The target is AmmeMemoRadiSam system protein A from Spirochaetales, possibly a single domain of it.

Target sequence: MELNLDNKEKEYYLKISRQAIADELGITFKTDIDPNYNPPHGKDLYGVFVTLTEEGELRGCIGYIRGYESLVNSIRKMAKEAAFHDFRFGPLRKEEFEKIKIEISILSPMQKINSIDEIVIGRDGLMITRQNYSGLLLPQVPVEYNWDLKTYLEHLCMKAGLPTNAYNLPGTIIYRFSAYIFSED

Starting minibinder sequence: MKKVLEFKDTQEEVFKKLREYLPDPKAMYSIEDGSLIVEMEDGRTFRVRKEKLENGKLHVTVYQLN

The predicted pose of the binder on its target:
Amino acid sequence: MELNLDNKEKEYYLKISRQAIADELGITFKTDIDPNYNPPHGKDLYGVFVTLTEEGELRGCIGYIRGYESLVNSIRKMAKEAAFHDFRFGPLRKEEFEKIKIEISILSPMQKINSIDEIVIGRDGLMITRQNYSGLLLPQVPVEYNWDLKTYLEHLCMKAGLPTNAYNLPGTIIYRFSAYIFSED
Amino acid sequence: MKKVLEFKDTQEEVFKKLREYLPDPKAMYSIEDGSLIVEMEDGRTFRVRKEKLENGKLHVTVYQLN
Repeated sequence: MELNLDNKEKEYYLKISRQAIADELGITFKTDIDPNYNPPHGKDLYGVFVTLTEEGELRGCIGYIRGYESLVNSIRKMAKEAAFHDFRFGPLRKEEFEKIKIEISILSPMQKINSIDEIVIGRDGLMITRQNYSGLLLPQVPVEYNWDLKTYLEHLCMKAGLPTNAYNLPGTIIYRFSAYIFSED
Repeated sequence: MKKVLEFKDTQEEVFKKLREYLPDPKAMYSIEDGSLIVEMEDGRTFRVRKEKLENGKLHVTVYQLN
């Protein structure tokens, strides 16, 4: 199940993200949003992360890992969460509005795997759960660090606070997902 | 799940206290009820619930999940 968005839909999501942030800041911001446009995937239930960078540095990153509500609503909410509720950075200020860049990551539904042989580096993000521990790594991470599958799984375990061999233990569940990522120019 | 922190304060002080209690989180994401899940590098996971009070302050409760 692979997500495919045309440029109009990607631009729509980026614009509603920026509008949601502007509205919260009290800025009069006019996006060129077609009020009659219905994005083809807008009502679908996807996980989504909104990432804000400022001058190339992380400024906020919050998301849903599951599709709790429509993609459109999730994007609006996660844009505001990343901008105003990421306590690592504090609430976005008005003077920062023109300095940020927005990136949206749409996550496919999680698919439980039966064997680590199903994992494809570069295609698959992973989530691991065991008892009350969980961790998640996005599909680009092992590519960025040039990890092999074993290393990817060990880091996933560490991300979850599990022993590095936890992916071999009974009671461990691994899910795969894809991420469809796009950003403002 | 165990409550590990509870307080009422302004948003600015809430952020400051959360940074002090949960320094350098590795991931944060929202769940359905609006709570924030905070994952620490050591594997500890917390649920941060925020509720807006009528006086403009926030009532914050932090639960450790594991």

Every structure and binding outcome described here is a computational prediction, and none has been measured.

Q: What does the replacement S30V do to the starting binder?

A: It is predicted to strengthen binding, and this candidate becomes the current lead. Ser30, in the binder's second strand, makes a backbone hydrogen bond with target Gly63 and lies against Tyr64 and Met78. Valine keeps these contacts and also reaches target Glu81. Its larger side chain probably covers this patch more fully, and its branched shape suits a strand.

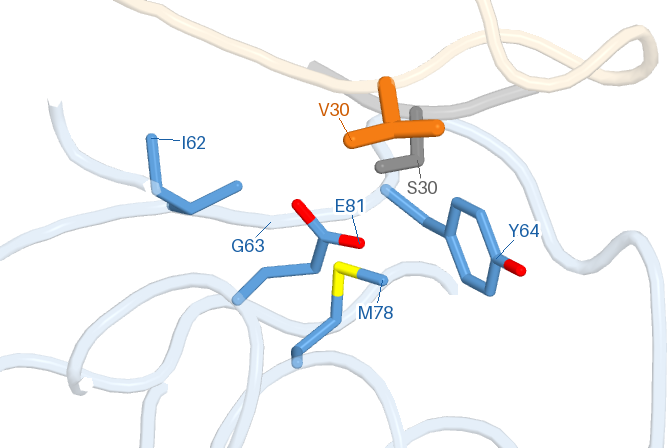
S30V beside target Gly63, Tyr64, Met78 and Glu81, with the old side chain in gray, the new one in orange and the target's residues in blue. Only one of the repeated predictions is pictured each time, with dashes for its possible hydrogen bonds; the text counts only contacts that most of the models share.

Q: How does K26D affect the current lead?

A: It is expected to enhance affinity and is carried forward. Lys26, also in the binder's second strand, has no lasting contact with the target, whereas aspartate forms a salt bridge with target Lys159. The likely benefit is that an attracting charge replaces one that the target's lysine would repel.

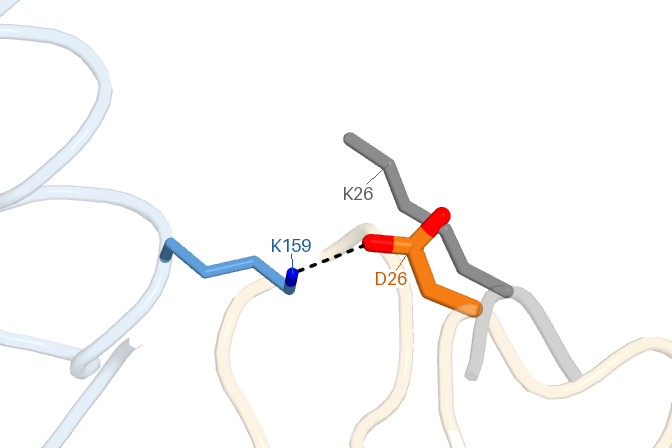
K26D with target Lys159.

Q: What comes of F15H+N66Q?

A: Predicted binding is about the same, so the lead stays. In the binder's first helix, Phe15 rests against target His85, Phe87, Gly90 and Pro91, and histidine keeps all but His85. At the binder's C-terminus, glutamine retains the asparagine's contact with target Tyr133 and its hydrogen bond to the Ala160 backbone, adding another to the Ser134 backbone. Smaller gains and losses appear around binder residues 25 to 28. These effects may cancel, or each may be minor.

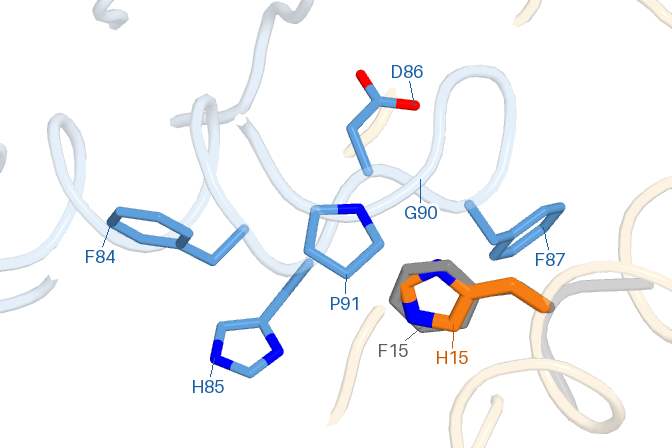
F15H with target His85, Phe87, Gly90 and Pro91.

Q: How does V30I+E39D compare with the current lead?

A: No clear change in affinity is expected, and neither replacement is kept. Isoleucine preserves the contacts of binder Val30 and extends to target Ile62. Glu39, in the binder's third strand, only grazes target Ser134, Gly135, Leu136 and Lys159 in this lead, while aspartate settles against Lys159. Together, these modest additions bring no evident advantage.

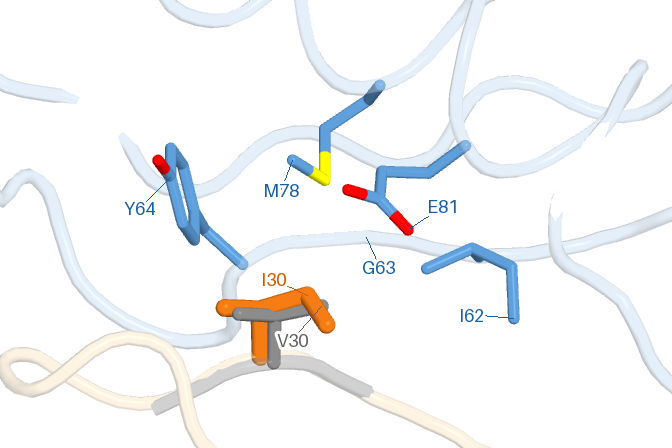
V30I with target Ile62, Gly63, Tyr64, Met78 and Glu81.

Q: What happens with L18W?

A: This candidate is a far poorer predicted binder and is dropped. Leu18, in the binder's first helix, touches target Phe87, as does tryptophan. Its neighbours shift, however: binder Arg19 loses both its contact with Phe87 and its hydrogen bond to that residue's backbone, and binder Phe15 leaves target His85. New contacts with target Pro91 and Arg88 do not compensate. The bulky ring probably disturbs the fit of the helix around Phe87.

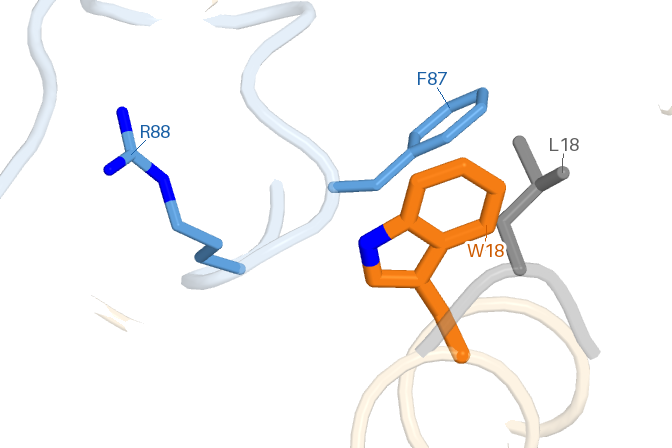
L18W with target Phe87 and Arg88.

Q: What is the effect of P25V+A27M?

A: The pair is a predicted gain and joins S30V and K26D in the current lead. At binder loop position 25, valine touches target Phe87 and Arg88, just as proline does. In the second strand, Ala27 makes no consistent contact, but methionine reaches target Phe49 and Leu136. A long, flexible nonpolar chain suits those hydrophobic residues and is a plausible source of the gain, although neither replacement is tested alone.

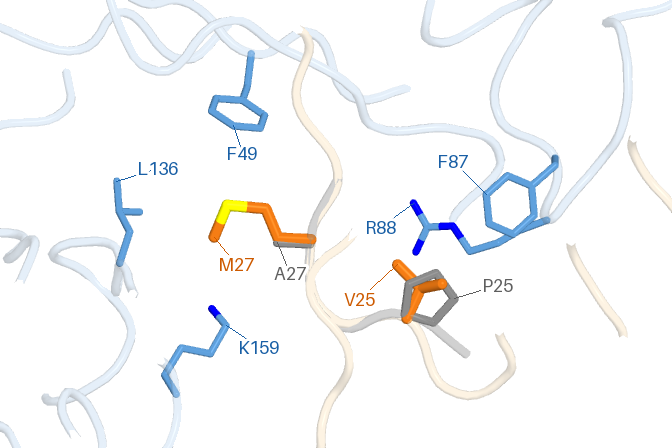
P25V+A27M with target Phe49, Phe87, Arg88 and Leu136.

Q: Does E39A change anything?

A: Predicted affinity holds steady, and the lead is retained. In this lead, binder Glu39 forms a salt bridge with target Lys159, and alanine gives up that link without making another. Binder Glu41 pairs with Lys159 instead, while the binder's C-terminal residues pick up contacts with target Asn132. The nearby glutamate may be why the loss costs so little.

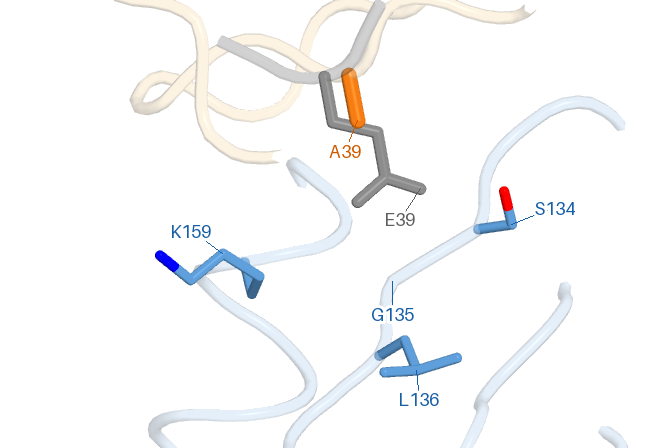
E39A with target Ser134, Gly135, Leu136 and Lys159.

Q: How does Y29L+N66M fare?

A: It is predicted to weaken binding and is not adopted. Tyr29, in the binder's second strand, lies against target Phe49 and Ile65. Leucine touches the same residues, and binder Met28 gains a backbone hydrogen bond with target Gly63. At the C-terminus, methionine trades the asparagine's contact with target Tyr133 for one with Gly161. Either a subtly shifted strand or the lost Tyr133 contact could be responsible.

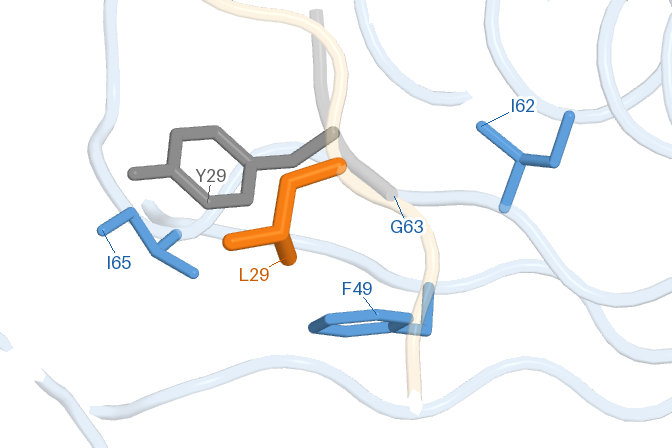
Y29L with target Phe49, Ile62, Gly63 and Ile65.

Q: And what of Y29L+L36A?

A: This combination is expected to reduce affinity, so the lead stands. Leucine at binder position 29 again keeps target Phe49 and Ile65, with the same new backbone bond at Met28. In the third strand, alanine loses the contacts that binder Leu36 makes with target Ile62 and Phe87, which could leave a hydrophobic gap. Y29L appears in both this candidate and the previous one, making it suspect, but its own effect is not isolated.

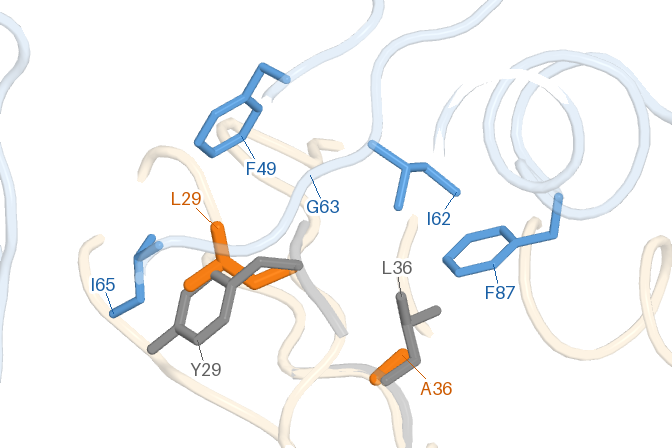
Y29L+L36A with target Phe49, Ile62, Ile65 and Phe87.

Q: Where does Y29F+E39L leave the design?

A: It is neutral for predicted binding and is set aside. Phenylalanine at binder position 29 maintains the contacts with target Phe49 and Ile65, suggesting that the tyrosine hydroxyl matters little. Leucine at position 39 gives up the salt bridge to target Lys159 and only brushes Ser134. Binder Glu41 again takes over the pairing.

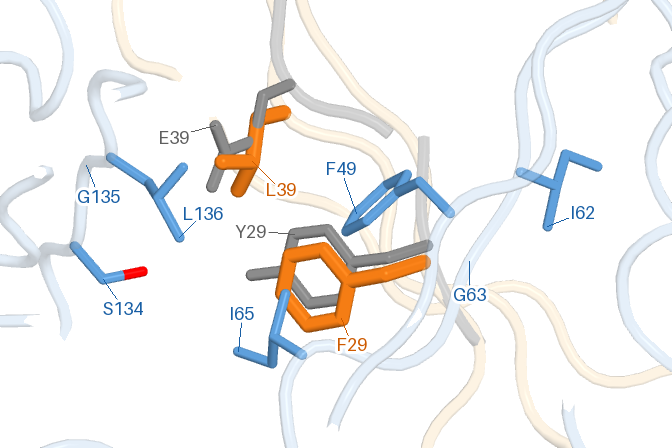
Y29F+E39L with target Phe49, Ile65 and Ser134.

Q: What follows from the charge reversal E39R?

A: Affinity is expected to stay much the same, and Glu39 remains in the lead. In place of the salt bridge to target Lys159, arginine hydrogen bonds to the side chain and backbone of Ser134 and lies along Gly135. Binder Glu41 pairs with Lys159, and binder Asn66 touches target Asn132. One set of polar contacts seems to stand in for another.

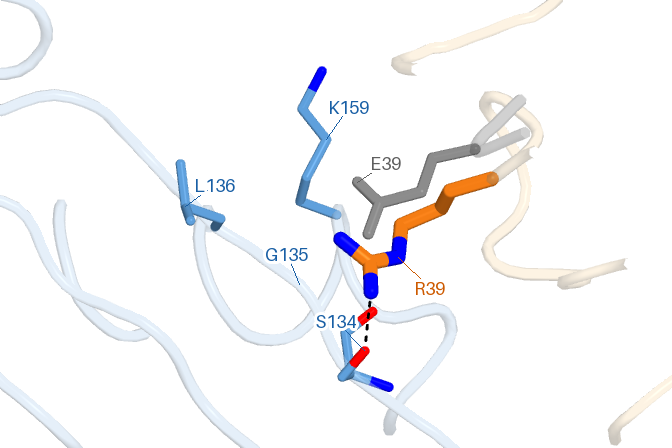
E39R with target Ser134, Gly135 and Lys159.

Q: How does the binder respond to V30H?

A: It is a comparable predicted binder, so valine stays. Histidine keeps the backbone bond with target Gly63 and the contacts with Tyr64 and Met78. It also hydrogen bonds to Glu81, which Val30 does not reach in the current lead. Meanwhile, binder Leu36 loses touch with target Phe87. The site apparently accepts a polar ring without rewarding it.

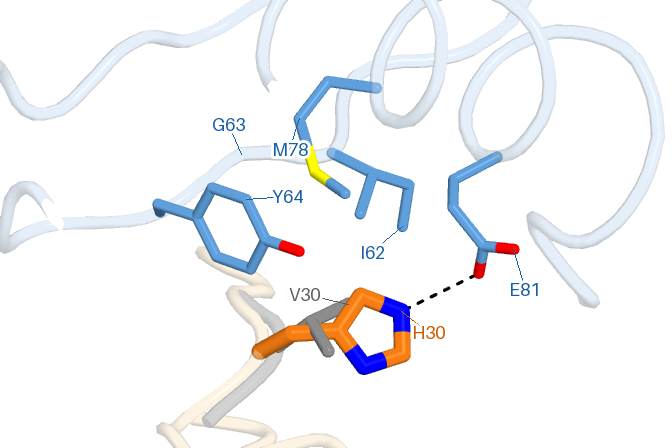
V30H with target Gly63, Tyr64, Met78 and Glu81.

Q: What does M28R do?

A: The result is a large predicted loss, and it is discarded. Met28, in the binder's second strand, sits among target Ile62, Asp86, Phe87 and Arg88. Arginine touches the same residues and forms a salt bridge with Asp86, but also brings its positive charge close to Arg88. Repulsion, together with the cost of shielding a charge from water beside Ile62 and Phe87, probably outweighs the new bridge.

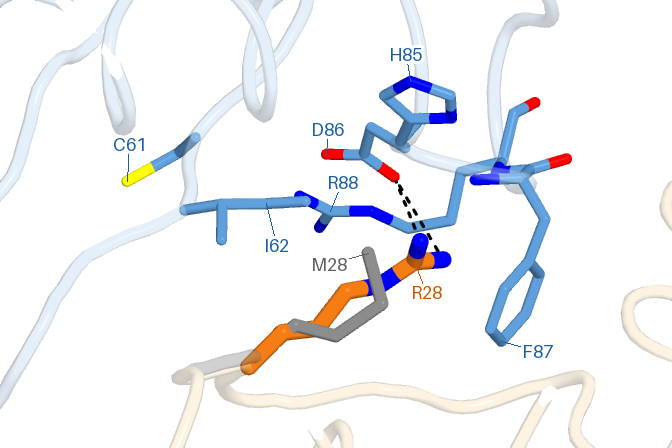
M28R with target Ile62, Asp86, Phe87 and Arg88.

Q: What about Y29R, one position along?

A: Predicted binding is essentially unchanged, and the lead keeps its tyrosine. Arginine still touches target Ile65 but loses Phe49, and binder Met28 loses contact with target Ile62. The contacts do not explain why these losses are tolerated. The result does suggest that position 29 needs no aromatic ring, so a missing ring alone would not account for the leucine candidates.

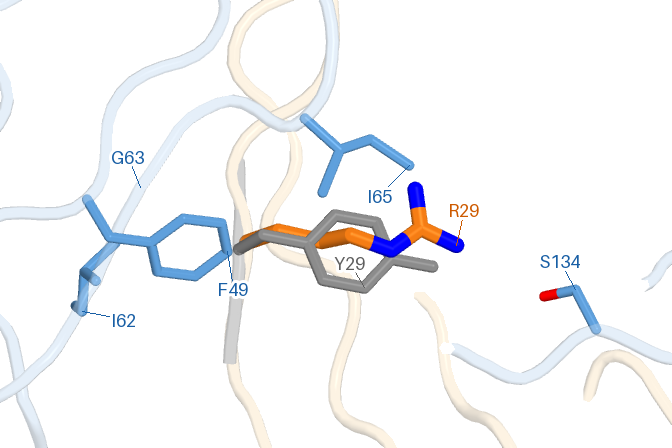
Y29R with target Phe49, Ile62 and Ile65.

Q: What difference does F15Y make?

A: It is expected neither to help nor to hurt, and it is not carried forward. In this lead, binder Phe15 contacts target Phe84, His85, Phe87, Gly90 and Pro91. Tyrosine keeps most of this packing, exchanging the Phe84 contact for a hydrogen bond to its backbone and adding a hydrogen bond to His85. Such bonds may only repay what the hydroxyl gives up in leaving water.

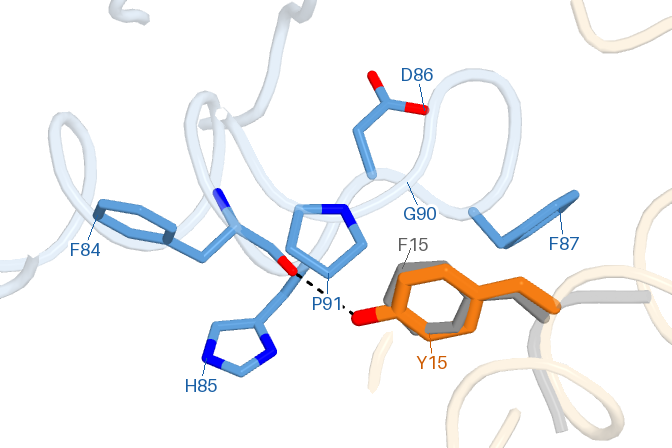
F15Y with target Phe84, His85, Phe87, Gly90 and Pro91.

Q: How does E39P turn out?

A: Predicted affinity is about level with the lead, which stays in place. Proline loses the salt bridge to target Lys159 and makes no lasting contact of its own, while binder Glu41 supplies the bridge once more. Proline often disrupts strands, so its acceptance here suggests that the interface depends little on position 39.

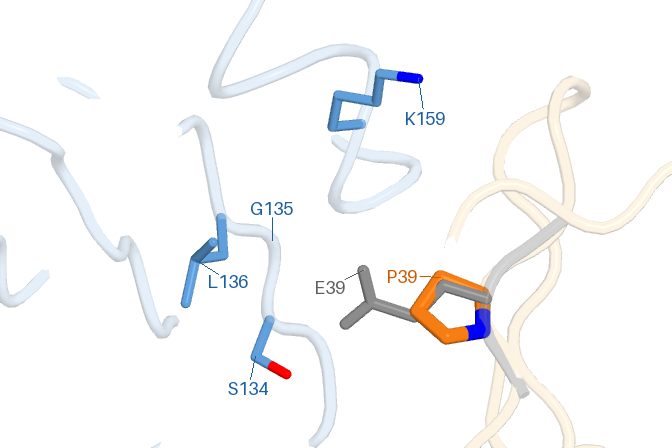
E39P with target Ser134, Gly135, Leu136 and Lys159.

Q: What is the outcome of Y29P?

A: It is predicted to weaken binding sharply and is rejected. Binder residue 29 leaves target Phe49 and Ile65 for Ile62 and Arg88, and forms a backbone hydrogen bond with Gly63. Binder Met28 gains contacts with target Phe49, Cys61 and Leu138, while Met27 loses Phe49 and Leu136, and Asp26 loses its packing against Lys159. Proline, with its constrained backbone and no amide hydrogen, appears to push this strand out of its alignment with the target.

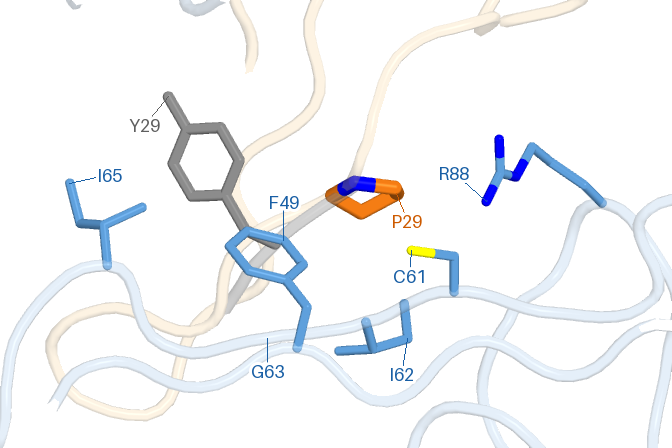
Y29P with target Phe49, Ile62, Gly63, Ile65 and Arg88.

Q: What does V30Q bring?

A: It brings no clear predicted gain or loss, and the lead is unchanged. Glutamine preserves the backbone bond with target Gly63 and the contact with Tyr64, while trading Met78 for a hydrogen bond to Glu81. As with histidine, a polar side chain serves about as well as valine. Valine's advantage over serine may therefore owe more to size than to hydrophobicity.

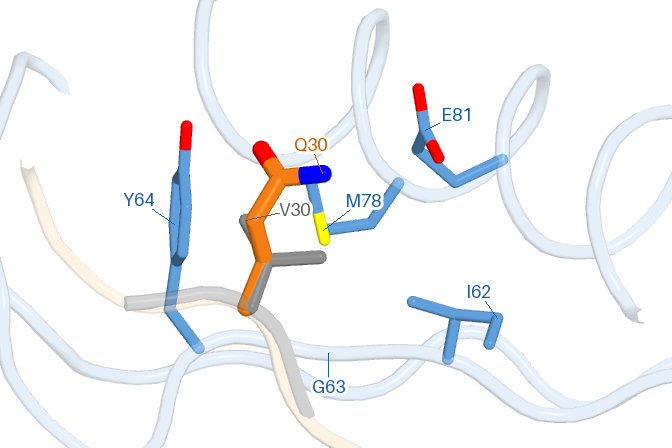
V30Q with target Gly63, Tyr64, Met78 and Glu81.

The best design overall carries P25V+K26D+A27M+S30V. It is a far better predicted binder than the starting design, and its interface is modelled with confidence.

Final binder sequence: MKKVLEFKDTQEEVFKKLREYLPDVDMMYVIEDGSLIVEMEDGRTFRVRKEKLENGKLHVTVYQLN

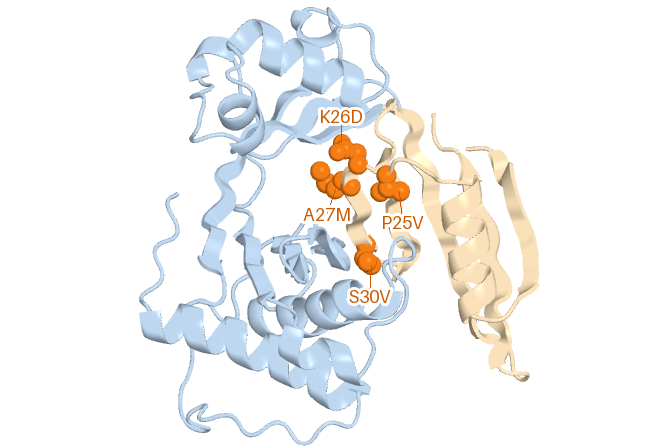
The whole final complex, with the target in pale blue, the binder in pale orange and the side chains that differ from the start as orange spheres.

The predictions favor a binder that surrounds target Phe87 with closely fitting, mostly nonpolar side chains. Binder Phe15, Leu18, Leu22, Val25, Met28, Leu36 and Val38 do this, while Arg19 hydrogen bonds to the Phe87 backbone. Position 15 accepts other rings, but leucine is strongly favored over tryptophan at 18, as is methionine over arginine at 28, beside target Arg88.

They also favor a second strand held against target Gly63 by the backbone of residue 30. Along it, the preferred features are a negative charge at 26 for target Lys159, probably a long nonpolar chain at 27 for Phe49 and Leu136, and valine or a somewhat larger residue at 30 for Tyr64. Position 29 accommodates tyrosine, phenylalanine or arginine near target Ile65, but proline is to be avoided. Leucine at 29, alanine at 36 and methionine at 66 call for caution, though each is seen only in combination. Position 39 tolerates wide variation, probably because binder Glu41 can pair with Lys159 instead, and extra hydrogen bonds from positions 15, 30 and 39 offer no clear predicted benefit.